A glycine, with no side chain to screen its backbone, sits beside a proline in a surface loop of the target, cysteine dioxygenase. A 68-residue minibinder lies across this loop and its neighbours.

Target sequence: MSFIAPNPAPPAKPLAAPLAAMLADIAAAARAPEAERPGRVAAAIAPYLAVPDLLAPGACPCNPERYVRHLLHADPAGGYAVVALAWRPGQMSPVHAHRTWCALGVYRGTLTEGHYAPGTSGTPRQTGSVLRPRGATCHGPADPALIHRLANLSGEEAVSIHVYGVPYERFGADVNLVYAD

Starting binder: MKVTVEVISESGRKYKLSAKPKEGTFRHAKIKDKKTNTIYRLFVQLKKGKLKIMLVIQKGNEQEIYYL

The two are predicted to dock like this:
Amino acid sequence: MSFIAPNPAPPAKPLAAPLAAMLADIAAAARAPEAERPGRVAAAIAPYLAVPDLLAPGACPCNPERYVRHLLHADPAGGYAVVALAWRPGQMSPVHAHRTWCALGVYRGTLTEGHYAPGTSGTPRQTGSVLRPRGATCHGPADPALIHRLANLSGEEAVSIHVYGVPYERFGADVNLVYAD
Amino acid sequence: MKVTVEVISESGRKYKLSAKPKEGTFRHAKIKDKKTNTIYRLFVQLKKGKLKIMLVIQKGNEQEIYYL
């Protein structure tokens, strides 16, 4: 998993339809060869993370009890889907690896990415963490050894944009390899 | 019922963080020790009668989570 967090330059002018522009750039990046695809998709997201009108107000509301997924775009060919994840303070994903390539960017707030190694008892052991503020991106291949958890451990709501390399209807089964904690 | 956690920073200062659990939603509190530039956050949640308590310690760009 890449830990490089590029700082996107803001657009020279406001985009008329910034979400549509980002989705078009993601679609183009998703045509890259698979080994290059996660990085190119992350690079396609990065410039839009500073655009204040990327998502309409209220378009991706938080749930008070758990983080939630909001569909932004499903590739008609079934190659990927783009979602926004909304996180209230304290909400976190399970500890997991990915069954598909992935890319993400933090649009609002700050997330914590925890890193894990397999434990001797089968329970992953945390090896570190890093803050992912607004503008940070991350990407990686399908790799069961790349174990992490995303969490909002701040005092403010957060929104992140994620792309996974499976059709949206498979997100429940085919994205995360979840570990017991 | 209020959850209170006491921390002793590396500077030797004692802090108390408190939050009242709520069903479903995390409640949280924050204190910063400026001498060590360390942020302590307490998160508490009540879910189906089970109390979840997390103490988060942040130094610079890194955080550690302690499940209490």

All structures and binding outcomes here are computed predictions, not measurements.

At the start, binder Phe26 rests on target Gly90, and binder His28 on target Pro89 and Gly155. Binder Phe43 spans target Pro89, Gly90 and Leu153, and binder Val56, Gln63 and Ile65 also gather around that leucine. Every mutation is in the binder, and each variant is compared with its parent, the best design so far.

## Variant 1: position 26

If you make p.Phe26Trp, predicted binding goes up. Phenylalanine in this binder loop only lies against target Gly90, whereas tryptophan also hydrogen-bonds to its backbone. Binder Thr25 gains a hydrogen bond to the backbone of target Pro64. A broad ring carrying an NH donor plausibly suits an exposed backbone. This variant becomes the parent.

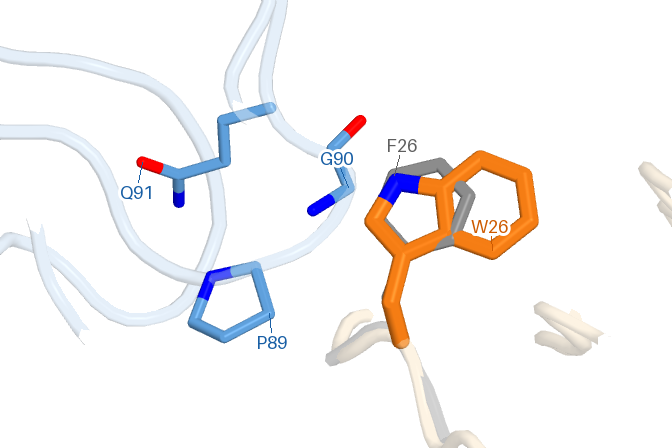
The p.Phe26Trp site beside target Pro89, Gly90 and Gln91, with the old side chain gray, the new one orange and target residues blue. Only one of the repeated predictions is pictured each time, with dashes for its possible hydrogen bonds; the text counts only contacts that most of the models share.

## Variant 2: positions 26, 28 and 35

In this model, p.Trp26Phe, p.His28Phe and p.Lys35Glu appear to leave the binder worse at binding. Its residue 26 loses the hydrogen bond to target Gly90, a likely cause, and its Gln63 slips off target Leu153. Binder Phe28 keeps histidine's partners, while position 35 has no lasting contact either way. The parent stays.

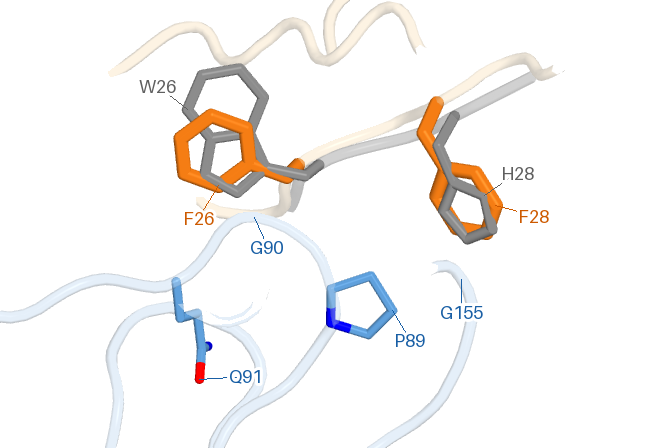
Mutations p.Trp26Phe and p.His28Phe near target Pro89, Gly90 and Gly155.

## Variant 3: positions 24, 61 and 65

Our model estimates that p.Gly24Asn, p.Asn61Glu and p.Ile65Val together boost binding. In a binder loop, Asn24 settles against target Glu65, which glycine only grazed. Yet binder Glu61 loses a backbone hydrogen bond to target Leu131, binder Val65 scarcely reaches target Leu153, and hydrogen bonds to target Ser129 and Arg149 disappear. The contacts do not readily explain the gain. All three mutations are carried forward.

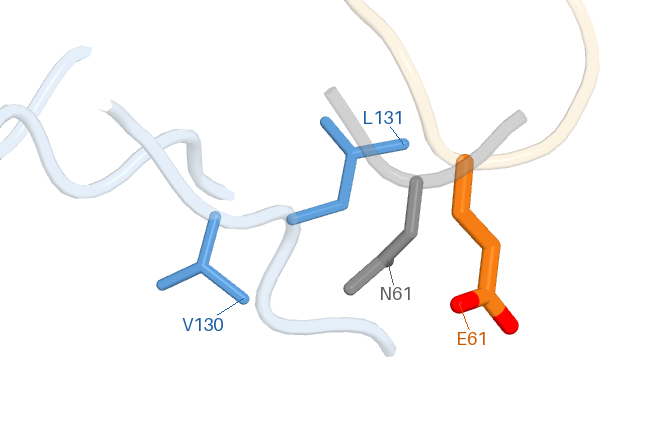
Mutation p.Asn61Glu beside target Val130 and Leu131.

## Variant 4: positions 26, 28 and 61

With p.Trp26Phe, p.His28Val and p.Glu61Asp, the binder is expected to bind far less tightly. The hydrogen bond to target Gly90 goes again, and the short binder Val28 leaves target Gly155 and only brushes target Pro89. Binder position 61 remains marginal. Loosening two adjacent holds may explain the large loss, and the variant is dropped.

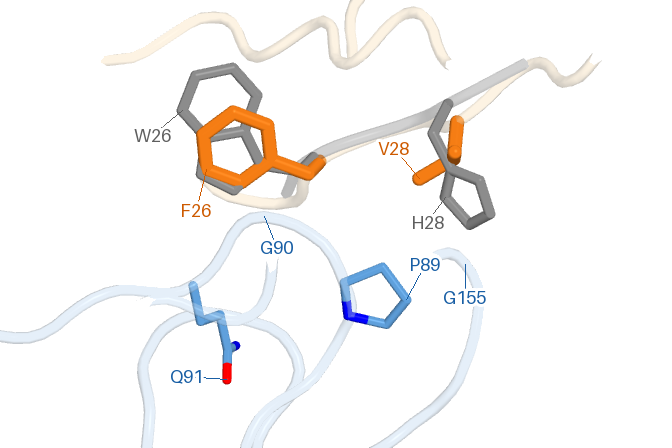
Mutations p.Trp26Phe and p.His28Val near target Pro89, Gly90 and Gly155.

## Variant 5: positions 30, 39 and 63

Under p.Lys30Gln, p.Ile39Thr and p.Gln63Ile, predicted affinity hardly moves. Binder Ile63 still meets target Leu131 and Leu153 but cannot make glutamine's hydrogen bond to target Thr112. Binder Arg41 gains one to the backbone of target Leu153, perhaps compensating. Binder Gln30 skims target Gly155, and position 39 stays clear. The parent is kept.

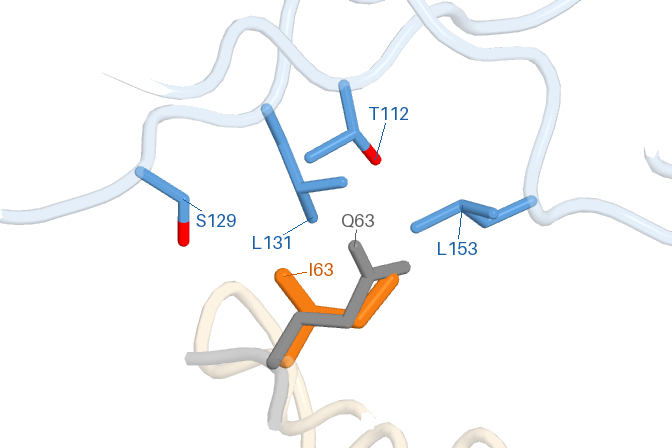
Mutation p.Gln63Ile among target Thr112, Ser129, Leu131 and Leu153.

## Variant 6: positions 24, 28 and 67

By the model's reckoning, the variant with p.Asn24Tyr, p.His28Asn and p.Tyr67Asp is a weaker binder than the parent. Binder Tyr24 maintains contact with target Glu65, but Asn28 hardly reaches target Pro89 and Gly155, and binder Asp67 loses a faint contact with target Arg149. Poorer packing at position 28 is a plausible contributor. None is retained.

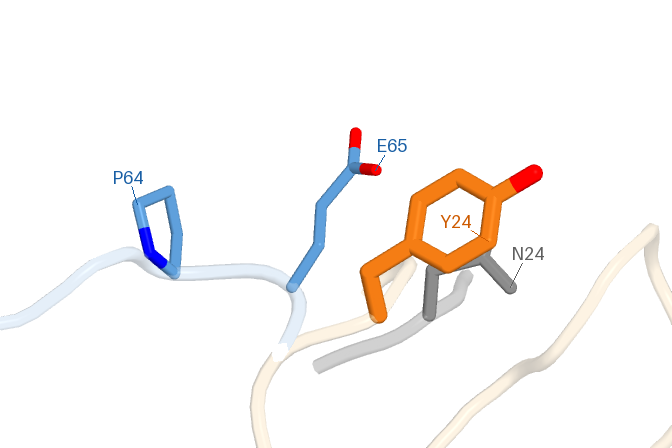
Mutation p.Asn24Tyr beside target Pro64 and Glu65.

## Variant 7: positions 24, 61 and 65

If you make p.Asn24Met, p.Glu61Leu and p.Val65Ala, predicted binding stays about where it is. Binder Met24 lies on target Glu65 as asparagine does, binder Leu61 makes fuller contact with target Leu131, and binder Ala65, like valine, grazes target Leu153. These positions seem tolerant, and the parent stands.

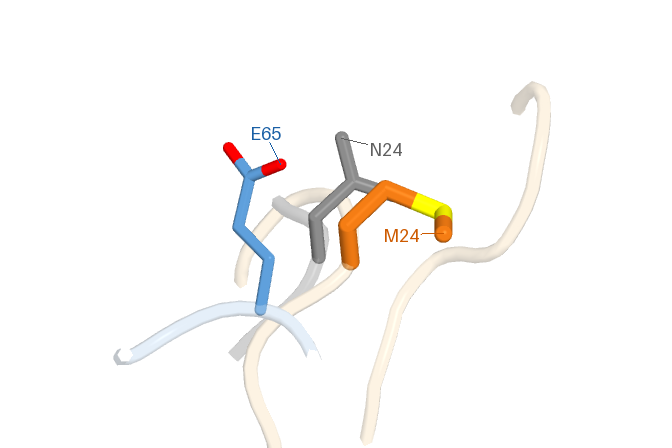
Mutation p.Asn24Met beside target Glu65.

## Variant 8: position 54

In this model, p.Met54Phe appears to leave the binder no better or worse at binding. From its strand, the ring keeps methionine's contacts with target Met92 and Leu153 and adds Gly90. Binder Tyr67 now meets target Met92 and hydrogen-bonds to target Arg149. The extra contacts bring no clear benefit, suggesting that either hydrophobic residue suffices. Methionine stays.

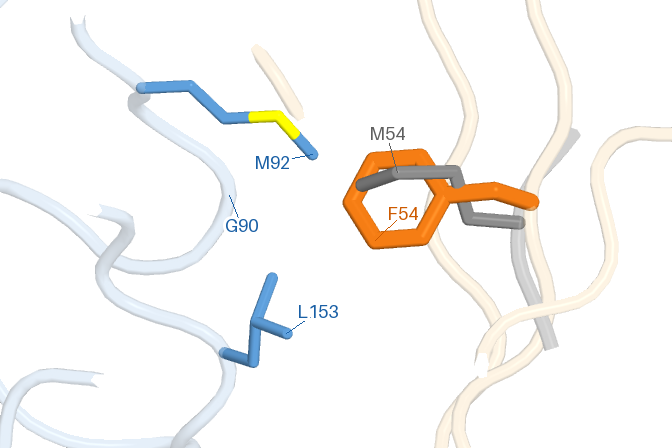
Mutation p.Met54Phe among target Gly90, Met92 and Leu153.

## Variant 9: position 32

Our model estimates that p.Lys32Tyr leaves binding essentially unchanged. Neither side chain at this strand position makes lasting contact with the target, which probably explains the indifference. The mutation is not adopted.

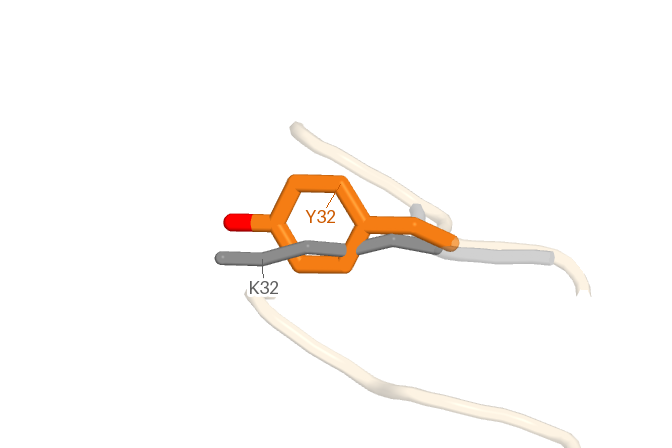
Mutation p.Lys32Tyr, with no target residue close enough to draw.

## Variant 10: positions 24, 58 and 61

With p.Asn24Lys, p.Gln58Arg and p.Glu61Gln, the binder is expected to bind about as tightly. Its Lys24 forms a salt bridge with target Glu65, and its Arg58 leans on target Leu131, which position 61 still only skims. Binder Gln63, however, loses packing against target Thr112 and Leu153. The changes may cancel, or water may blunt the ion pair. The parent remains.

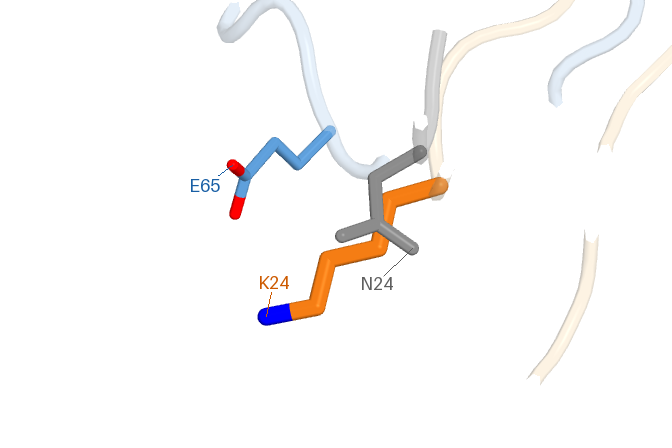
Mutation p.Asn24Lys beside target Glu65.

## Variant 11: positions 41, 54 and 58

Under p.Arg41Thr, p.Met54Ile and p.Gln58Ile, computed affinity moves sharply downward. Binder Thr41 cannot reach target Ser154 as arginine does. Binder Ile54 leaves target Leu153 and nearly leaves Met92, while Ile58 of the binder makes only glancing contacts. Other contacts shift both ways, including a new salt bridge from binder Lys30 to target Glu156. Short, branched side chains at 41 and 54 may lack the necessary reach, although their effects are not separated. The variant is discarded.

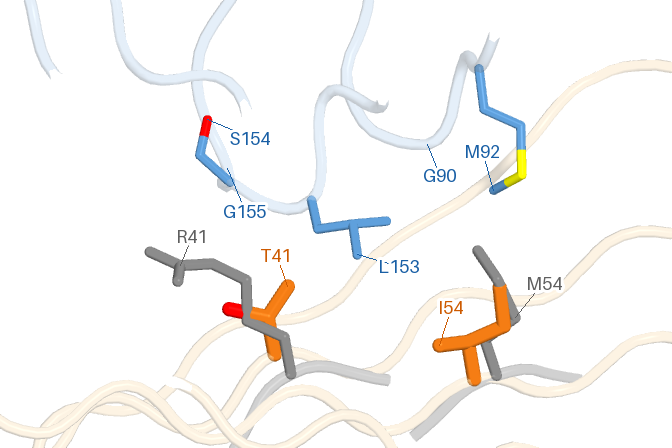
Mutations p.Met54Ile and p.Arg41Thr near target Met92, Leu153 and Ser154.

## Variant 12: positions 28, 30 and 39

By the model's reckoning, p.His28Leu, p.Lys30Gln and p.Ile39Thr give a stronger binder than the parent. Binder Leu28 keeps target Gly155 but releases Pro89. As in variant 5, binder Gln30 brushes target Gly155, binder Thr39 stays clear, and binder Arg41 bonds to the backbone of target Leu153. That variant's neutral outcome hints that the new leucine matters, but it also altered position 63, so credit is uncertain. All three enter the parent.

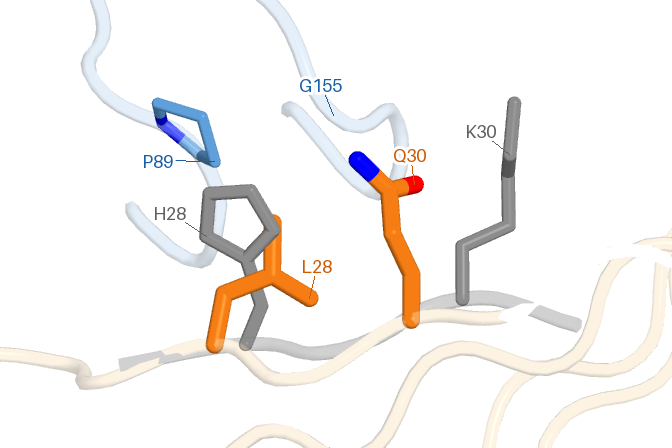
Mutations p.His28Leu and p.Lys30Gln near target Pro89 and Gly155.

## Variant 13: position 67

If you make p.Tyr67Ala, modelled binding essentially stays put. The binder's tyrosine only grazes target Arg149 and alanine has no stable contact, so there is apparently little to lose. Tyrosine is kept.

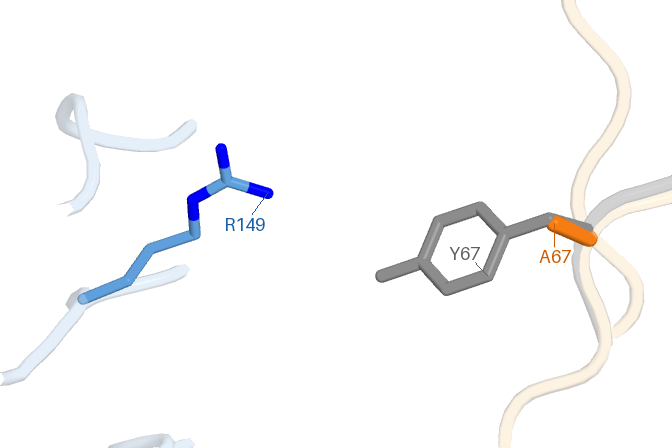
Mutation p.Tyr67Ala near target Arg149.

## Variant 14: positions 26, 28 and 43

In this model, p.Trp26Gln, p.Leu28Phe and p.Phe43Tyr appear to leave the binder far worse at binding. Binder Gln26 retains a hydrogen bond to target Gly90 and adds a backbone bond to target Pro64. Binder Phe28 regains target Pro89, and binder Tyr43 adds hydrogen bonds to the target backbone at Leu153 and Ser154. These gains do not explain the fall; losing the broad indole or stripping water from polar groups might. The parent stands.

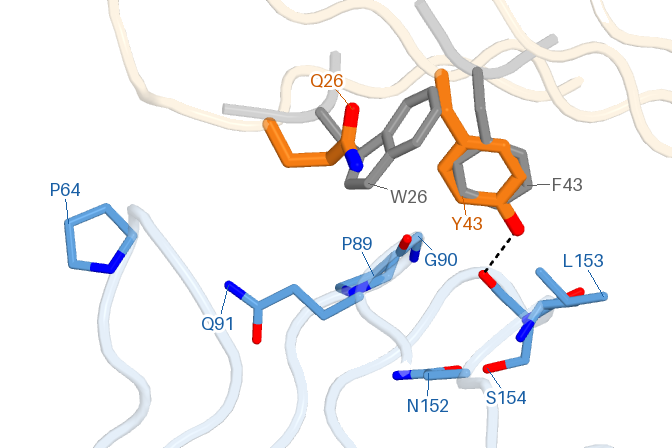
Mutations p.Phe43Tyr and p.Trp26Gln among target Pro64, Gly90, Leu153 and Ser154.

## Variant 15: positions 25, 54 and 58

Our model estimates that p.Thr25Leu, p.Met54Lys and p.Gln58Asn diminish binding. Binder Leu25 trades a hydrogen bond to target Pro64 for packing there and on target Glu65. Binder Lys54 bonds to the backbone of target Gly90 but abandons Met92, binder Asn58 remains peripheral, and binder Arg41 loses its hydrogen bond. The lost bonds, or a charge beside target Leu153, could be responsible. None is carried forward.

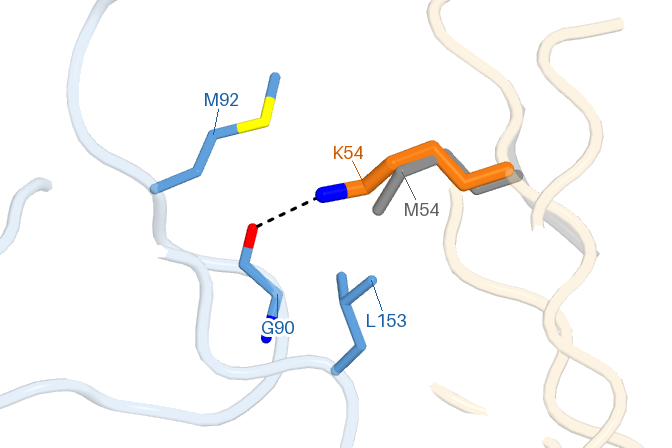
Mutation p.Met54Lys among target Gly90, Met92 and Leu153.

## Variant 16: positions 24, 26 and 43

With p.Asn24Arg, p.Trp26Ser and p.Phe43Met, the binder is expected to bind much less tightly. Its Arg24 forms a salt bridge with target Glu65, and its Met43 keeps phenylalanine's partners, but its Ser26 touches target Gly90 without a hydrogen bond. Binder Leu28 and Val56 lose target Gly155 and Leu153, respectively. Removing both rings probably loosens the surrounding fit. The parent is retained.

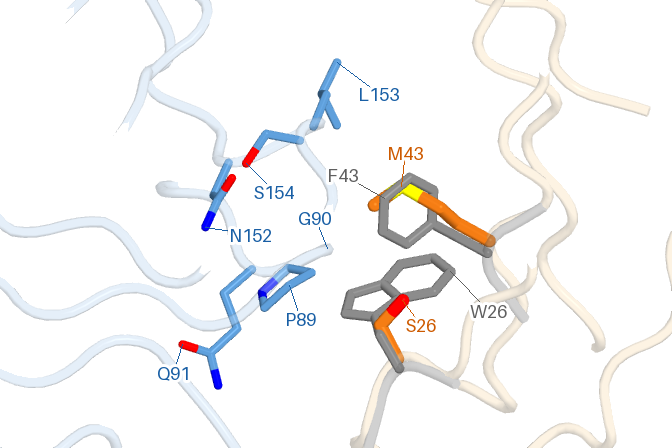
Mutations p.Phe43Met and p.Trp26Ser near target Pro89, Gly90 and Leu153.

## What the site asks of a binder

The best design is variant 12, predicted to bind far better than the start, with a confidently modelled interface. It carries p.Gly24Asn, p.Phe26Trp, p.His28Leu, p.Lys30Gln, p.Ile39Thr, p.Asn61Glu and p.Ile65Val.

Final binder: MKVTVEVISESGRKYKLSAKPKENTWRLAQIKDKKTNTTYRLFVQLKKGKLKIMLVIQKGEEQEVYYL

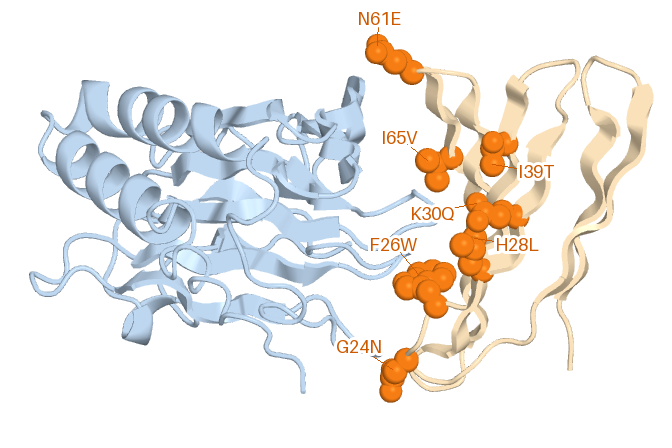
The final complex, target pale blue and binder pale orange, with side chains that differ from the start as orange spheres.

The predictions favor a binder that covers the target's Gly90 and Leu153 loops and hydrogen-bonds to their backbones. The clearest preference is tryptophan at binder position 26, against target Gly90. Methionine or phenylalanine serves at binder position 54, beside target Met92. With less certainty, because these positions change only alongside others, the predictions favor binder Leu28 on target Gly155, binder Phe43 between the loops, a long Arg41 reaching target Ser154, and binder Thr25 bonding to target Pro64. Binder Val56, never varied, and Gln63 complete the cover over target Leu153.

Binder positions 24, 32, 61, 65 and 67 appear permissive. The predictions disfavor designs that replace Trp26, put short side chains at 28 or 41, or place a charge at 54. Added salt bridges and hydrogen bonds do not rescue predicted binding in variants that give up the central tryptophan.